# Minibinder mutants against TNFAIP8-like protein 2 B

The target is vertebrate tumor necrosis factor, alpha-induced protein 8-like protein 2 B.

Target sequence: METFSSKDMALKAQKKILSKMATKSMVQMIIDDTSSEILDELYRVSKEYTGNRSEAQKVVKDLIKVVVKIGVLFRHNRFNEEELKLAQNFQKKLRQGAMTAISFHEVDFTFDKTVMSDILTESRDMLLKLVNTHLTTKSHGRINHVFNHYADPELLTQLYNSSGPLKPHLNKICNGLNKLLENGTL

Starting binder sequence: SEKEEILEALKKSMKDLKKFMKKMYKIFYFDESDGGGPDDDLDFVKEIFNDLQEAYDELEELYNEYLSQ

Structure prediction before any mutation:
């Protein structure tokens, strides 16, 4: 006769709860400490660059909406075979972008605003093709707003300026991106 | 005690999940920077809110069951 274990019951409960959450990585991106820090730093970059709190809040809220909607599409298998291939290419592009951003931070003389801007713009175009008919025109506008804002070569130049006020934010963003790459979230 | 530790962990999970649900509800239903109304894809993302509510209700049921032992 097997004895009851409180640990076994708690572990089963936690596993059941986790299986009920939407996409783990998408939900974790919003409530996880690392992802929350990245979002906070992206907000601070946008706020300092634009000088406008409402504008910076709008960009970050648009990013959150886009991330959640992509997670729903994946969770409910809304992508056909061609779209799944495009999604895989998009994920590879995002990993390339994160690694490039970190590399430019670690070896600052290699920074090239056009390279970084082009990666973000290509990522935008891939995502727009992926979600095309699945999301509304307003959601396409959110994607354009987010990517065009951070792909701005002037924003990127100020962000990577080693003597500039945005450099501490870049450091925290890159540390967070590195953690996401290491734990497989990206 | 072990019972108290498990109850605390369940309560924390419920609290964290509730906080997340409130944050997402504000973003998708009441985004002032977007006119203050519901998101135009709301029916599409409603499935996430339903899944989160169900997970919360199951946590609460488990908490109450464990509490009554």
């Amino acid at each position: 006769m097997e004895t009851f274990s409180s640990k076994d019951m708690a572990l089963k409960a936690q596993k059941k709860i986790l299986s009920k959450m939407a996409t783990k990585s998408m939900v974790q991106m919003i409530i996880d400490d690392t992802s929350s820090e990245i979002l906070d730093e992206l907000y601070r970059v946008s706020k300092e660059y634009t000088g406008n709190r409402s504008e910076a809040q709008k960009v970050v809220k648009d990013l959150i909406k886009v991330v959640v909607k992509i997670g729903v599409l994946f969770r409910h298998n809304r992508f056909n075979e061609e779209e799944l291939k495009l999604a895989q290419n998009f994920q590879k592009k995002l990993r390339q972008g994160a690694m490039t951003a970190i590399s430019f931070h670690e070896v600052d003389f290699t920074f090239d605003k056009t390279v970084m801007s082009d990666i973000l713009t290509e990522s935008r175009d891939m995502l727009l093709k992926l979600v095309n008919t699945h999301l509304t025109t307003k959601s396409h506008g959110r994607i354009n707003h987010v990517f065009n804002h951070y792909a701005d070569p002037e924003l990127l130049t100020q962000l990577y300026n080693s003597s500039g006020p945005l450099k501490p934010h870049l450091n925290k963003i890159c540390n967070g991106l590195n953690k996401l790459l290491e734990n497989g979230t990206l | 005690s072990e019972k108290e530790e498990i109850l605390e962990a369940l309560k924390k999970s419920m609290k964290d999940l509730k906080k997340f649900m409130k944050k997402m509800y504000k973003i998708f239903y009441f985004d002032e920077s977007d006119g203050g109304g519901p998101d135009d894809d709301l029916d599409f993302v409603k499935e996430i809110f339903n899944d989160l509510q169900e997970a919360y209700d199951e946590l609460e049921e488990l908490y109450n069951e464990y509490l009554s032992q």

All structures and effects on binding described here come from computation, not from measurement.

1. I27Y/E54D has lower predicted affinity than the starting binder, which remains the parent. In the parent, I27 on the first helix rests against target I64 and K65, and E54 on the second helix forms a salt bridge with target K20. The mutant cannot be placed reliably on the target, so its contacts are unknown. Tyrosine may be too bulky at 27, or the shorter aspartate may fail to reach the lysine, but the two effects cannot be separated.

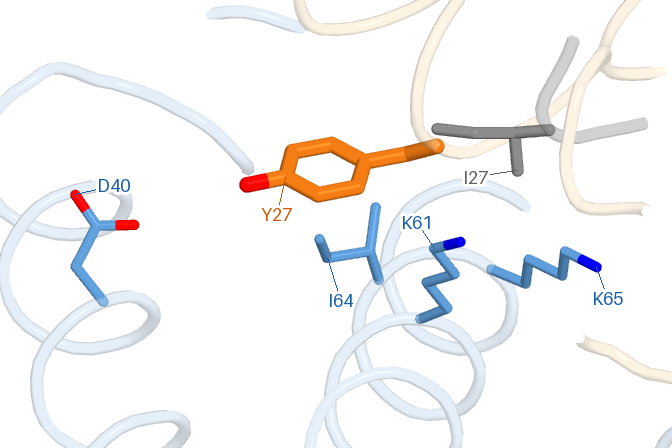
Binder mutation I27Y, with the old side chain in gray, the new one in orange, and target D40, K61, I64 and K65 in blue. Each close-up shows one of several predicted models, with close polar atoms joined by dashes; the text counts only contacts that most of the models share.

2. Y66F leaves predicted affinity about the same and is not kept. Binder Y66, near the end of the second helix, touches target S6 and M9 and hydrogen-bonds to the backbone of S6. Phenylalanine lacks the hydroxyl and retains only the packing against S6. Binder E54 also loses its salt bridge to target K20, which suggests that neither polar link contributes much.

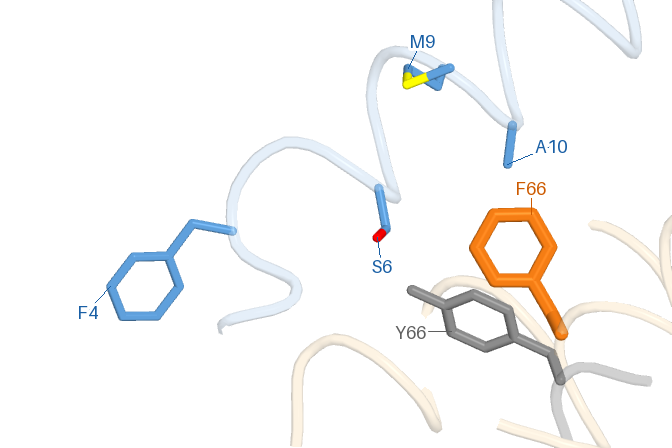
Y66F beside target F4, S6, M9 and A10.

3. D40P is inferior to the parent by the score. D40 lies in the acidic loop between the binder's helices, where it hydrogen-bonds to target T136, leans on K138 and pairs with R142. No dependable pose is available for the mutant. Proline removes the charge and restricts the backbone, and either change could disturb the loop's fit to this basic patch.

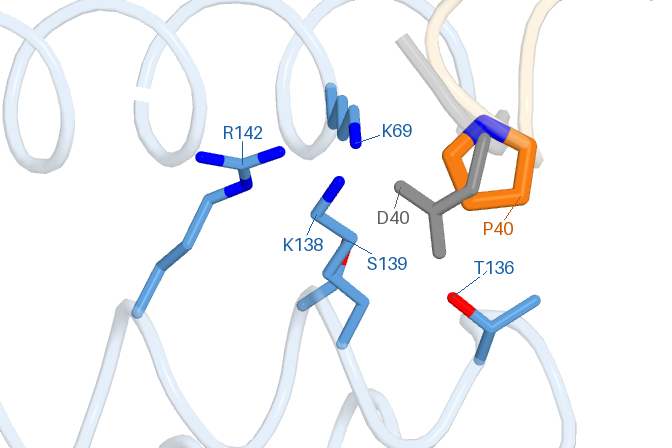
D40P with target K69, T136, K138, S139 and R142.

4. With D39W, predicted affinity is lower. In the parent, this loop aspartate forms salt bridges with target K65, K69 and R142. The placement of the mutant is uncertain, but a large neutral ring cannot replace a carboxylate's attraction to clustered positive charges, which is a likely reason for the decline.

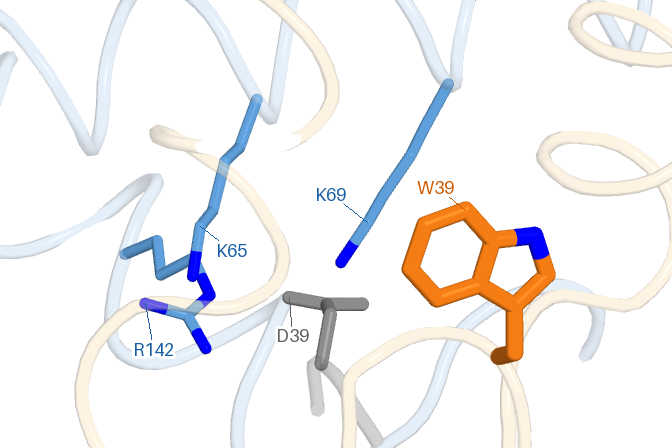
D39W laid onto the parent's pose, near target K65, K69 and R142.

5. F20L is about level with the parent by the score and is not carried forward. F20, on the binder's first helix, sits against a hydrophobic patch made of target V27, I30 and I31. Leucine is also nonpolar and might serve there, although the mutant's modelled complex is too uncertain to show that it does.

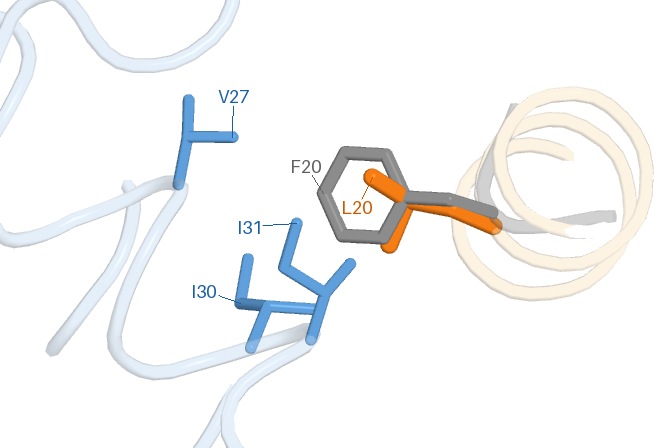
F20L next to target V27, I30 and I31.

6. Predicted affinity is higher for I27L/E47M, which becomes the parent. Binder L27 keeps the contacts with target I64 and K65 and also reaches K61. On the second helix, M47 gives up the glutamate's hydrogen bond to target H76 but still lies against that residue, and adds V72 and R78. In the loop, binder D41 gains a hydrogen bond to target T136, while binder D39 loses target K65 and binder D34 approaches the like charge of target D62. Broader packing plausibly outweighs the costs, though neither mutation can be credited alone.

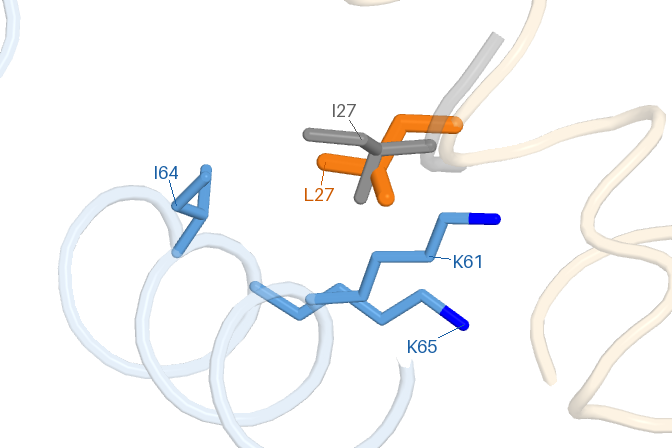
I27L with target K61, I64 and K65.

7. D39Y lowers predicted affinity relative to the new parent. Binder D39 still pairs with target K69 and R142 in this background, and the tyrosine mutant yields no trustworthy pose. Together with the tryptophan result, this suggests that the position needs its negative charge, its small size, or both.

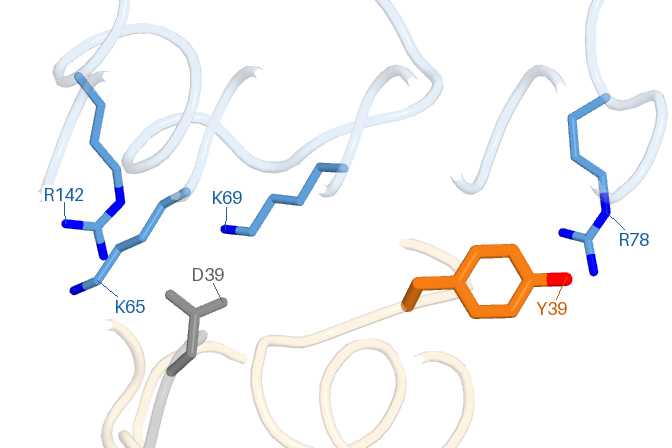
D39Y superposed on the parent's pose, with target K65, K69, R78 and R142.

8. E58L makes no appreciable difference to predicted affinity, and the parent is retained. On the binder's second helix, E58 forms a salt bridge with target K20, whereas leucine simply packs against that lysine. Binder A55 loses its own contact with the same residue. Lysine has a hydrocarbon stem as well as a charged tip, so one kind of contact may compensate for the other.

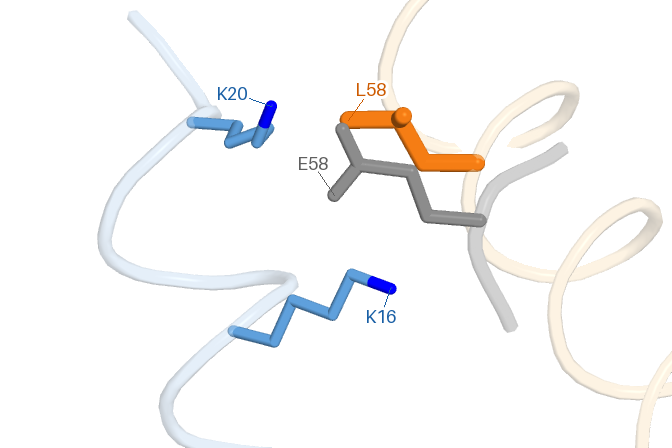
E58L near target K16 and K20.

9. By the score, S33D/D40G is inferior. Both positions are in the binder's loop: S33 only grazes target K58 and K61, while D40 engages target T136, K138 and R142. The mutant's contacts cannot be established. Glycine removes the side chain at 40 and makes the backbone more flexible. Loss of that aspartate would fit both this result and D40P, but S33D may also contribute.

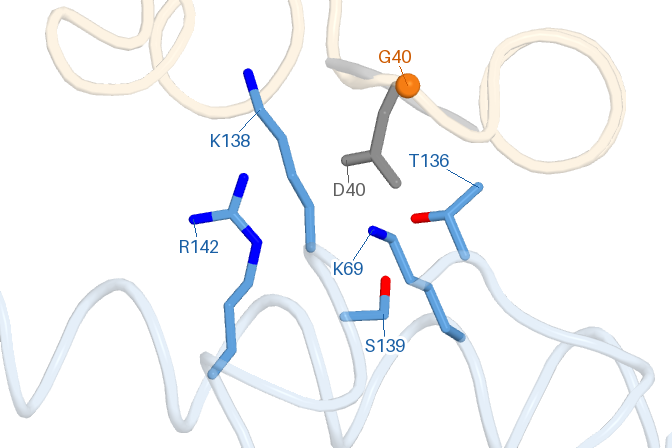
D40G among target K69, T136, K138, S139 and R142.

10. F28H/L52F has far lower predicted affinity than the parent. Binder F28, on the first helix, lies against target K65 and V68, and binder L52, on the second, touches target M21. Histidine puts a smaller, more polar ring at a packing position, and phenylalanine may crowd the space that leucine fills. With no reliable pose and neither mutation tried alone, the source of the large drop stays open.

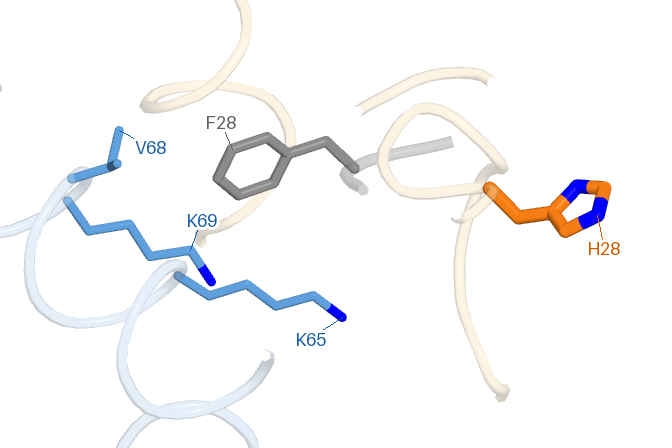
F28H overlaid on the parent's pose, beside target K65, V68 and K69.

11. Predicted affinity is lower with D31V. Binder D31, early in the loop, makes salt bridges with target K61 and K65. Valine can form no such pairs, so lost charge complementarity is the simplest explanation, although the mutant is not positioned with enough certainty to confirm it.

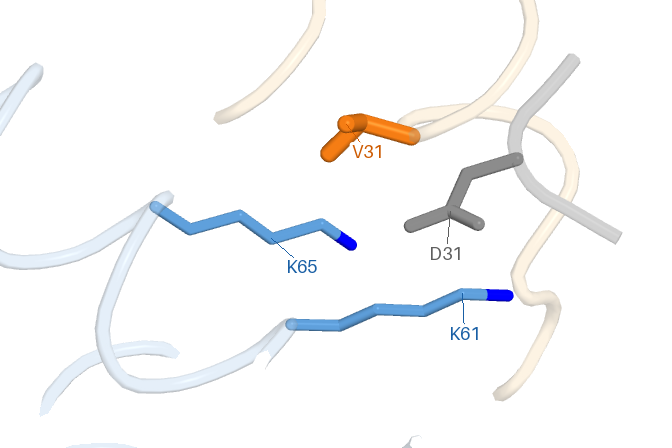
D31V with target K61 and K65.

12. F44I is far superior by the score and becomes the parent, carrying I27L/E47M with it. Near the start of the binder's second helix, F44 contacts target V72, L73 and L135, while I44 contacts K69 and L73. The binder shifts on the target: binder D41 now touches target L135, and binder S13 hydrogen-bonds to target Q14. Some contacts disappear, including the salt bridge from binder D40 to target R142. The smaller, branched side chain may let the helix and loop seat more comfortably, but the contacts alone do not explain so large a gain.

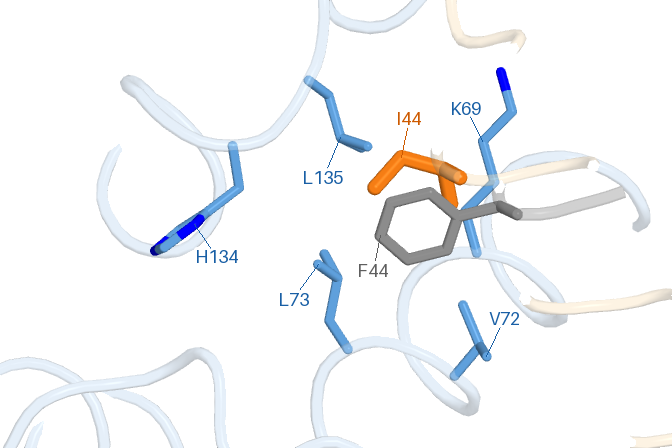
F44I with target K69, V72, L73, H134 and L135.

13. L27V/D34E gives lower predicted affinity and is dropped. On the binder's first helix, the shorter V27 keeps target K65 but loses K61 and I64. In the loop, E34 retains the salt bridges to target K138 and R142 and is no longer close to target D62, but it loses the bridges to K58 and K65. The pose also moves, bringing binder M24 onto target I64 and binder D39 to target K65. Both mutated positions lose contacts, so either could be responsible.

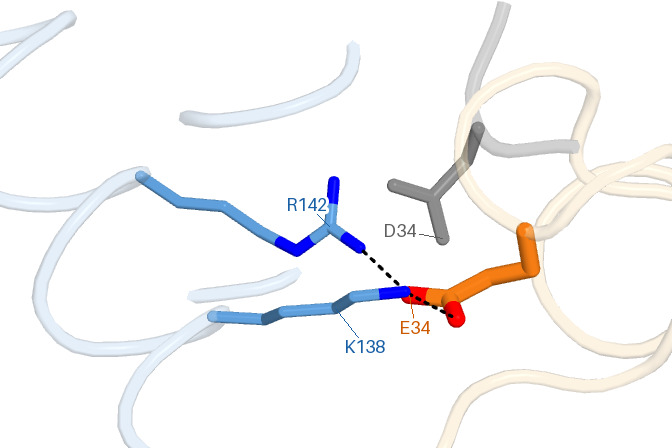
D34E near target K138 and R142, with the parent laid onto the mutant's pose.

14. For A55L, predicted affinity is essentially unchanged, so alanine stays. Binder A55, on the second helix, makes only glancing contact with target M21 and T23. Leucine packs against target K20 and M21. Elsewhere, binder I6 gains target M9, and the hydrogen bond from binder S13 to target Q14 is lost. As with E58L, adding a nonpolar side chain near target K20 brings no clear benefit.

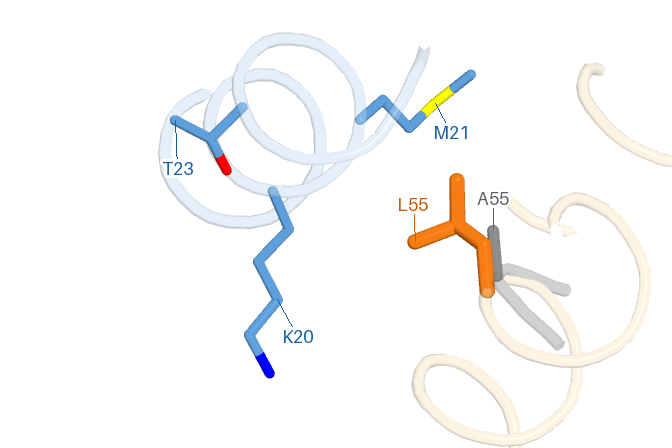
A55L beside target K20, M21 and T23.

15. I48F has higher predicted affinity than the parent and is kept. On the binder's second helix, I48 touches target V68, K69 and V72. The phenylalanine ring keeps both valines and exchanges K69 for target M26. Binder M24 also meets target I64 and binder I44 meets target V72, while binder S13 loses its hydrogen bond to target Q14. The larger ring probably fills the nonpolar space between target helices more fully.

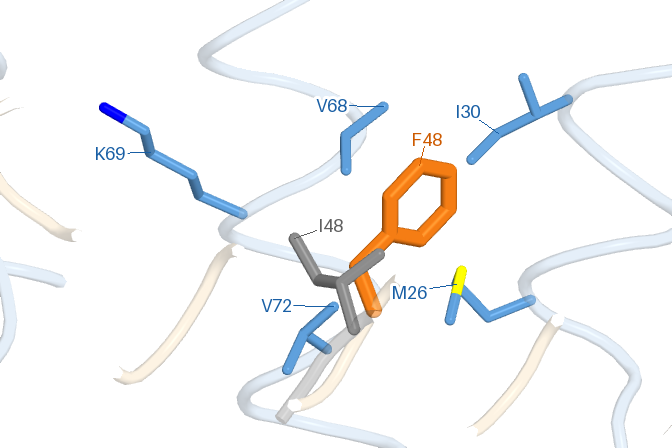
I48F among target M26, I30, V68, K69 and V72.

The best design overall is I27L/F44I/E47M/I48F. Its predicted affinity is far higher than that of the starting binder, and its interface is modelled with confidence.

Final binder sequence: SEKEEILEALKKSMKDLKKFMKKMYKLFYFDESDGGGPDDDLDIVKMFFNDLQEAYDELEELYNEYLSQ

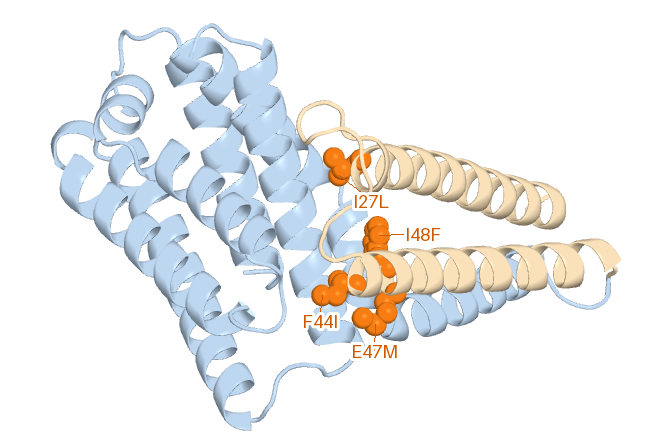
The whole final complex, with the target in pale blue, the binder in pale orange and the side chains that differ from the start as orange spheres.

Against this target, the predictions favor nonpolar helix faces joined by an acidic loop. On the binder's first helix, F20, M24, L27 and F28 cover target I30, I31, I64, K65 and V68. On the second, I44, M47 and F48 gather around target V72, with F48 extending to M26. The clearest preferences, each shown by a single mutation, are isoleucine over phenylalanine at 44 and phenylalanine over isoleucine at 48, so size has to suit the individual site. Leucine at 27 and methionine at 47 are supported only as a pair.

In the binder's loop, the predictions favor keeping aspartate at 31, facing target K61 and K65; at 39, facing K69 and R142; and at 40, against T136 and K138. Binder D34 and D41 extend this polar network, although D34 is changed only alongside another mutation and D41 is untested. The changes to avoid are valine at 31, large aromatics at 39 and proline at 40, along with the combinations I27Y/E54D, S33D/D40G, L27V/D34E and especially F28H/L52F. Leucine at binder positions 20, 55 or 58 and phenylalanine at 66 appear tolerated but offer no predicted gain in affinity.